# Side-chain swaps in an antibody against a NIPSNAP family protein

The target was a NIPSNAP family protein from Devosia ginsengisoli: MFVEQRVYTLKPGATPAFLDYYEQNGRAVQIGHLGNPVGYYSTEIGPLNQMVMSWYYASLDERTRKRQQLASDPEWMAYLKHAREWVTTQHTTILKPAPFFTEHLQAYIHRGRKS

The starting antibody Fv, with heavy (HC) and light (LC) chains each numbered sequentially: VH: QVQLQESGPGLVKPSETLSLTCTVSGGLIWYPDFHWGWIRQPPGKGLEWIGSIDYQETAYYNPSLKSRVTISVDTSKNQFSLKMNSMTAADTAVYYCARLLIILTYSGEIRESFSVDYWGQGTLVTVSS VL: QSALTQPPSVSGAPGQRVAISCTGSSANIGAGIAVHWYQQLPRTAPKLLIYGNKNRPSGVPDRFSGSQSGTSASLVITGLQPEDEADYFCQSTEDGSNAVVFGTGTKVTVL

Co-folded model of the target and the binder:
Amino acid sequence: MFVEQRVYTLKPGATPAFLDYYEQNGRAVQIGHLGNPVGYYSTEIGPLNQMVMSWYYASLDERTRKRQQLASDPEWMAYLKHAREWVTTQHTTILKPAPFFTEHLQAYIHRGRKS
Amino acid sequence: QVQLQESGPGLVKPSETLSLTCTVSGGLIWYPDFHWGWIRQPPGKGLEWIGSIDYQETAYYNPSLKSRVTISVDTSKNQFSLKMNSMTAADTAVYYCARLLIILTYSGEIRESFSVDYWGQGTLVTVSS
Amino acid sequence: QSALTQPPSVSGAPGQRVAISCTGSSANIGAGIAVHWYQQLPRTAPKLLIYGNKNRPSGVPDRFSGSQSGTSASLVITGLQPEDEADYFCQSTEDGSNAVVFGTGTKVTVL
């Protein structure tokens, strides 16, 4: 199992507007392809103007398939056309959960599926 | 659906510079999951990767061609381009623009690979001596 | 930066099974880097057939399958059809340099 952490650096002051735009126009289609994220955060202290999204995948093959399906979705492409106006850079990290955390993470993912 | 279309001259004189542009429709160049590349195929022969570039303008080149190749991106026009200097008859080929998808595998460590998930139609470039 | 080695040709009758080998090195396939496969019909651009060693894009029939072991990969076509007559290329990436490396190509002939 893997967690993909994506850190988006936004233009100064853009975080509230970006979050509203994402929720209204991008969130549903992204979740429809990737499933529920394991985290949505913005920075409060430290490198400011960042949004952090964390995505769970059972395997890297699953990640590739889901990401390619998302990248081919016209609704997602339409969302991205305007979303790039807020985002200056993006950083991606692939994380492997620590062995003692895997049961907790799986329970979280199963609870999200019931929604 | 994503479509890639090459444009540029079909005939280039020896020692001159080839300049090709790829126009991307149905998708955005500004997206970190993709690289954008050029691949060529001499008539009746195999495929040769020329180079690739990401949305942040980091470029990677085939070492055998690196000294004479430049790839650039224009995100506002949703285009990327190839310039290849000092063309010779050996450079006569069909030139494809391409979208490259990053593929991750795990075998004790994460390994990166690039797959070409969309190809342009190709444009024949002839170098006439 | 050697090309990946493929047989120049393979052939089979309709309905038969053919396999295409792709041999690399410790710098690419042997490093655990994924192999991808392309089908090129006459006078057309290549088309992605298999990615990530074994995954089929939407629209690719399940009679195409891929595998990888050691420094080699294989594409298997079962239930060979006349429309499968094409050139097939494997492809990987060189470890560390991100250089894309194509195989030498295999012509599949349907008898």

All structures and outcomes here are computed predictions, unverified by experiment.

## Trial 1

The first swaps were E to P at HC position 112 and D to Y at LC position 95, both CDR3 sites without steady target contact. Predicted binding was essentially unchanged, so the starting design remained the running best. Neither new side chain engaged the target, and contact shifts elsewhere apparently evened out.

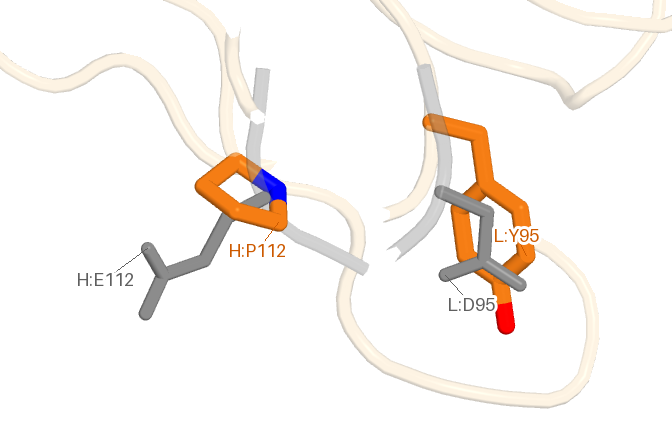
HC E112P and LC D95Y, with old side chains gray, new ones orange, and no target residue (otherwise blue) near enough to draw. Each close-up shows one of several predicted models, with close polar atoms joined by dashes; a bond that most other predictions lack is treated as absent in the text.

## Trial 2

In CDR-H3, I to T at HC position 103 came with D to E at 117. The originals grazed target T64 and Q68, respectively. This variant was predicted to bind worse and was dropped. It had no reliable pose, and such faint original contacts hardly explained the decline.

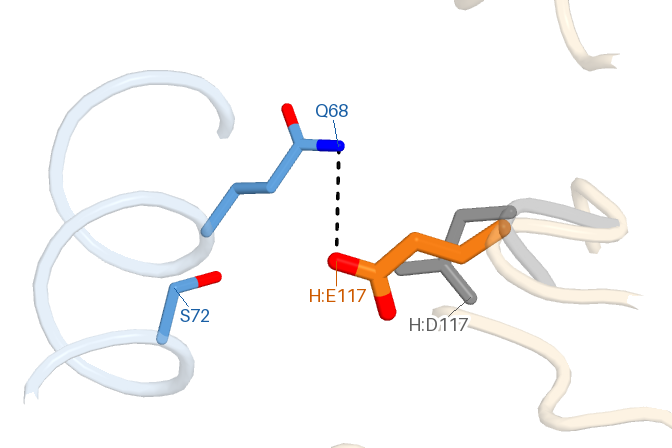
HC D117E beside target Q68 and S72.

## Trial 3

Next came D to Q at HC position 33, which had a salt bridge to target R6, and Y to H at HC position 55, which hydrogen-bonded to the backbone of target Q90. The pair appeared to impair modelled binding and was discarded. The pose became uncertain, perhaps through losing the charge, the tyrosine's reach, or both.

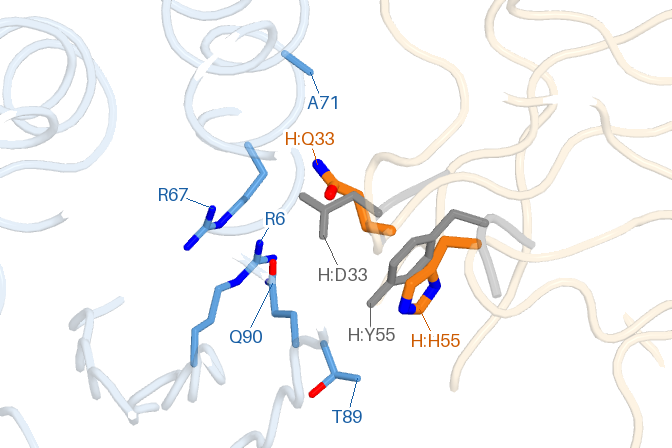
HC D33Q and Y55H, overlaid on the earlier pose, with target R6, R67, A71, T89 and Q90.

## Trial 4

This trial combined P to D at HC position 32, in CDR-H1, with D to S at HC position 117. The proline had rested against target Q90, and the aspartate had brushed Q68. Afterward, predicted affinity was much higher, making this the running best.

HC D32 formed salt bridges with target R6 and R67 and hydrogen bonds with Q90 and T92, while HC S117 made no lasting contact. HC D33 gave up R6, but HC L28 and W30 gained packing on target M77 and L80. A carboxylate between arginines plausibly drove the gain despite the like charge of nearby target E4, although it was not tested alone.

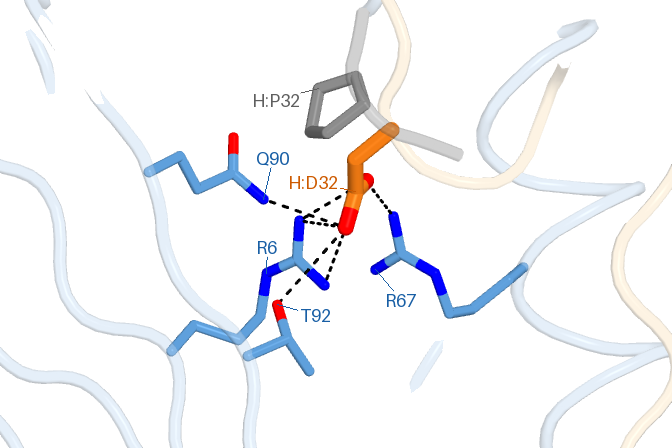
HC P32D among target R6, R67, Q90 and T92.

## Trial 5

The swaps were Y to F at HC position 55, in CDR-H2, and R to T at HC position 111. The tyrosine was hydrogen-bonded to target Q90, and the arginine had no consistent partner. Together they enhanced predicted affinity and gave the new running best.

HC F55 packed against Q90, suggesting that the ring sufficed without its hydroxyl. HC T111 found no partner, though shedding a positive charge may have suited this arginine-rich site.

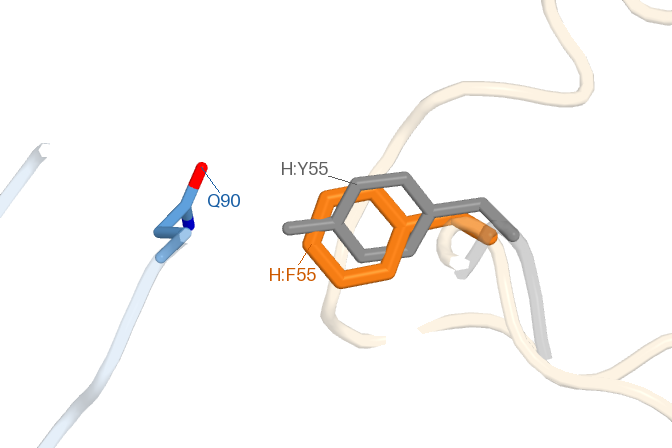
HC Y55F next to target Q90.

## Trial 6

D to A at HC position 33 was paired with L to R at HC position 101. The aspartate by now bridged to target R63 and R67, and the leucine lay against Q68. The pair seemed to diminish modelled affinity sharply and was not kept. No dependable pose emerged. Removing an acid and adding a base near target arginines probably spoiled the charge match.

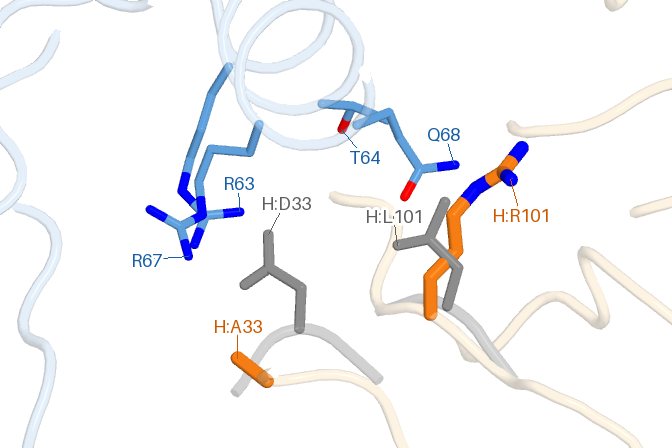
HC D33A and L101R, overlaid on the earlier pose, with target R63, T64, R67 and Q68.

## Trial 7

The binder received F to Q at HC position 55, whose ring leaned on target Q90, and L to I at HC position 104, which nestled against target L60, R63 and I94. The predicted outcome was a steep decline, and the running best stood. The model could not place this variant confidently. Losing the ring may have cost packing, or isoleucine's branch near the backbone may have fitted poorly.

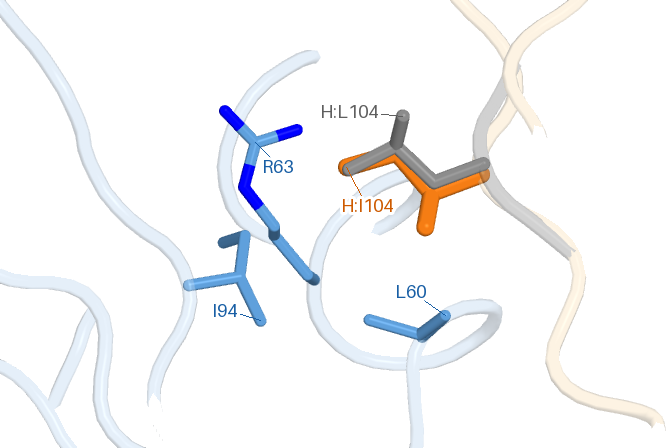
HC L104I, overlaid on the earlier pose, with target L60, R63 and I94.

## Trial 8

Two CDR-H3 residues without stable target contacts changed: E to Q at HC position 112 and S to D at 117. The variant was predicted to bind better and became the running best.

The restored HC D117 hydrogen-bonded to target Q68, whereas HC Q112 remained unengaged. That bond was a plausible reason, since aspartate reaches farther than serine, but the swaps were not separated.

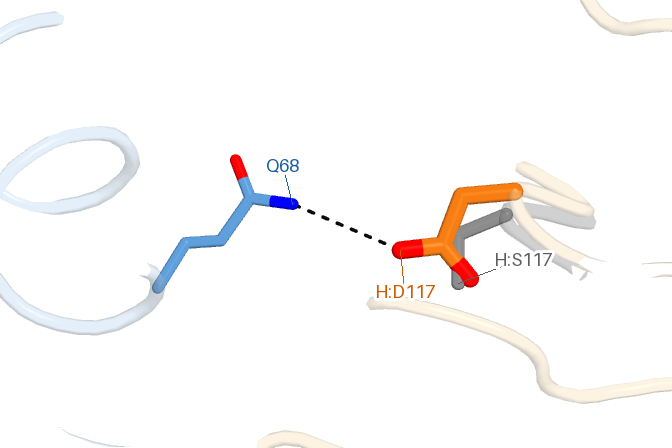
HC S117D beside target Q68.

## Trial 9

D to Q at HC position 32 accompanied L to K at HC position 101. The aspartate had engaged target R6, R67 and Q90, and the leucine had touched Q68. Modelled binding appeared severely impaired, so neither swap was retained. The pose was unresolved. Glutamine cannot form salt bridges, and lysine may have been repelled by the target's arginines.

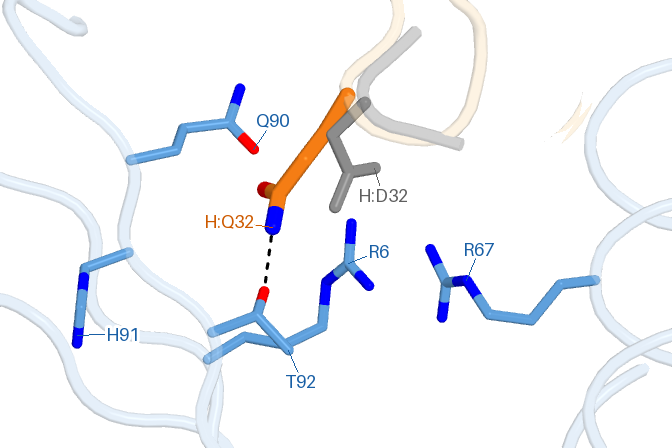
HC D32Q with target R6, R67, Q90, H91 and T92.

## Trial 10

In CDR-H3, T to F at HC position 105 joined Y to V at 106. The threonine skimmed target L60, while the tyrosine packed on F2 and hydrogen-bonded to K96. Predicted affinity was lower afterward, and the running best held.

HC F105 still only grazed L60. HC V106 touched L60 instead of F2 and K96, and HC I110 lost target I94. Valine probably lacked the reach and hydroxyl to replace tyrosine.

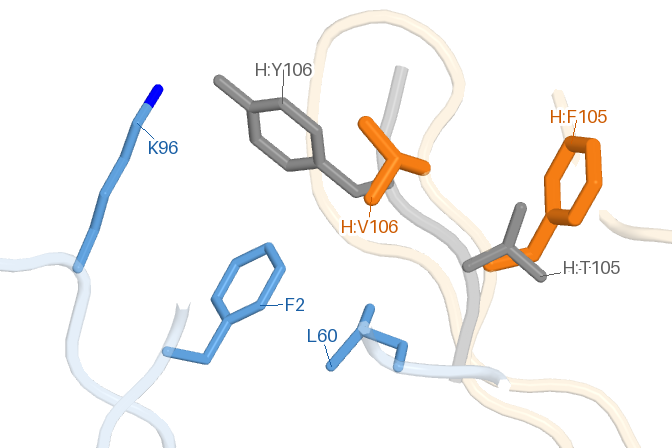
HC Y106V and T105F near target F2, L60 and K96.

## Trial 11

Here the swaps were D to Y at HC position 32, the partner of target R6 and R67, and L to V at HC position 104, which contacted target L60, R63 and I94. They greatly reduced predicted affinity and were set aside. With no trustworthy pose, the likely causes were a bulky neutral ring replacing the acid, a shortened hydrophobic anchor, or both.

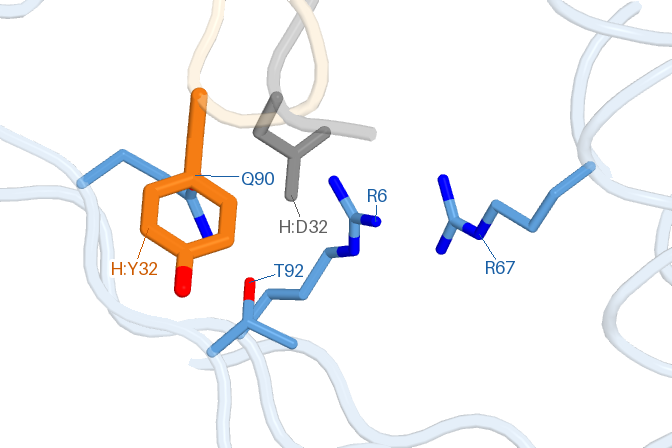
HC D32Y with target R6, R67, Q90 and T92.

## Trial 12

G to D at HC position 27, which lightly touched target M77, was tried with L to I at HC position 101, which sat against target Q68. This seemed to weaken computed affinity drastically, leaving the running best in place. No convincing pose was found. CDR-H1 may have needed glycine's flexibility, or HC position 101 leucine's particular shape.

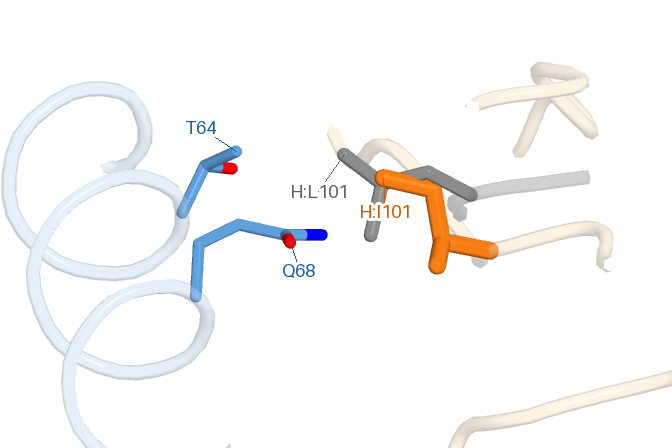
HC L101I near target T64 and Q68.

## Trial 13

The changes were Y to N at HC position 31 and F to T at HC position 55. The tyrosine had hydrogen-bonded to target R67 and packed against R67, A71 and L80, and the phenylalanine had rested on Q90. The predicted result was a large decline, and both were dropped.

HC N31 scarcely reached A71 and L80, and HC T55 lost Q90. HC D33 regained target R6, but HC D32 lost R67 and HC L28 lost M77. Smaller side chains apparently could not fill the rings' space.

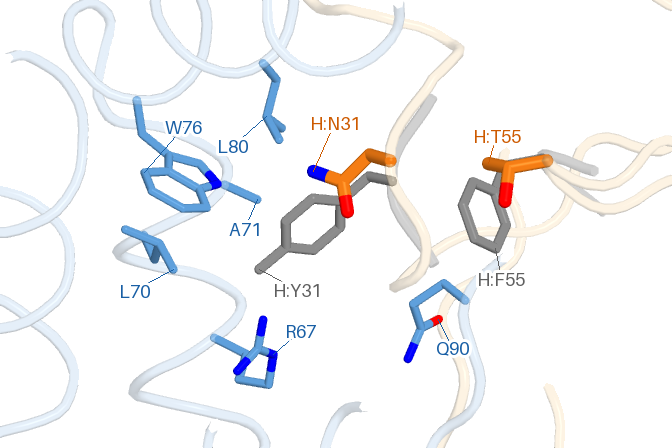
HC Y31N and F55T with target R67, L70, A71, W76, L80 and Q90.

## Trial 14

R to T at HC position 99, marginally in contact with target Q68, came with L to K at HC position 104, seated against target L60, R63 and I94. The variant was predicted to bind far worse and was not adopted. Its pose was unreliable. Lysine probably suited neither the greasy patch nor R63, though the poor results alongside isoleucine and valine hinted that shape mattered too.

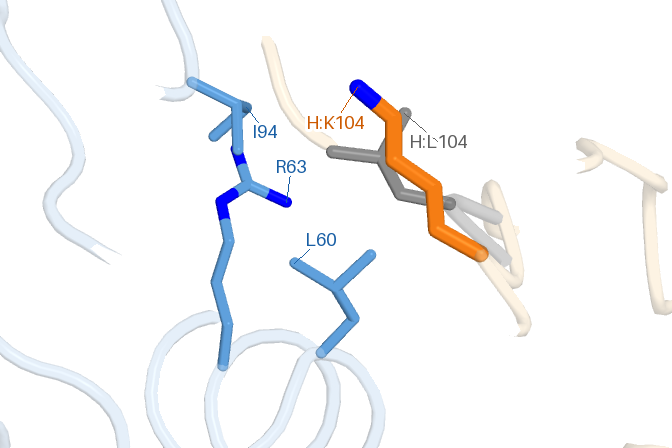
HC L104K with target L60, R63 and I94.

## What this target wants

The best design came from trial 8, carried HC P32D, Y55F, R111T and E112Q, and was predicted to bind far better than the start: VH: QVQLQESGPGLVKPSETLSLTCTVSGGLIWYDDFHWGWIRQPPGKGLEWIGSIDFQETAYYNPSLKSRVTISVDTSKNQFSLKMNSMTAADTAVYYCARLLIILTYSGEITQSFSVDYWGQGTLVTVSS VL: QSALTQPPSVSGAPGQRVAISCTGSSANIGAGIAVHWYQQLPRTAPKLLIYGNKNRPSGVPDRFSGSQSGTSASLVITGLQPEDEADYFCQSTEDGSNAVVFGTGTKVTVL

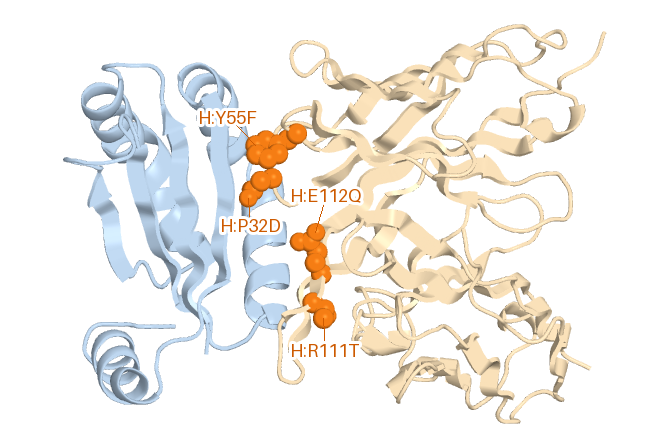
The final complex, with the target pale blue, the binder pale orange and changed side chains as orange spheres.

The predictions favor acids at HC positions 32 and 33, facing target R6, R63 and R67. Beside them, large hydrophobic or aromatic side chains at HC L28, W30, Y31 and F34 cover the target's surface around A71, M77, L80 and V87, while a ring at HC position 55 rests on Q90.

In CDR-H3, they favor HC L104, Y106 and I110 against the patch formed by target F2, L60 and I94, with the tyrosine also reaching K96. HC L101 and D117 meet target Q68.

The modelled results argue against neutralizing the CDR-H1 acids, shrinking the contacting rings, or replacing HC L101 and L104, whether with positive charges or with similar branched residues. Because every swap was tested in a pair, each single-position preference remains an inference.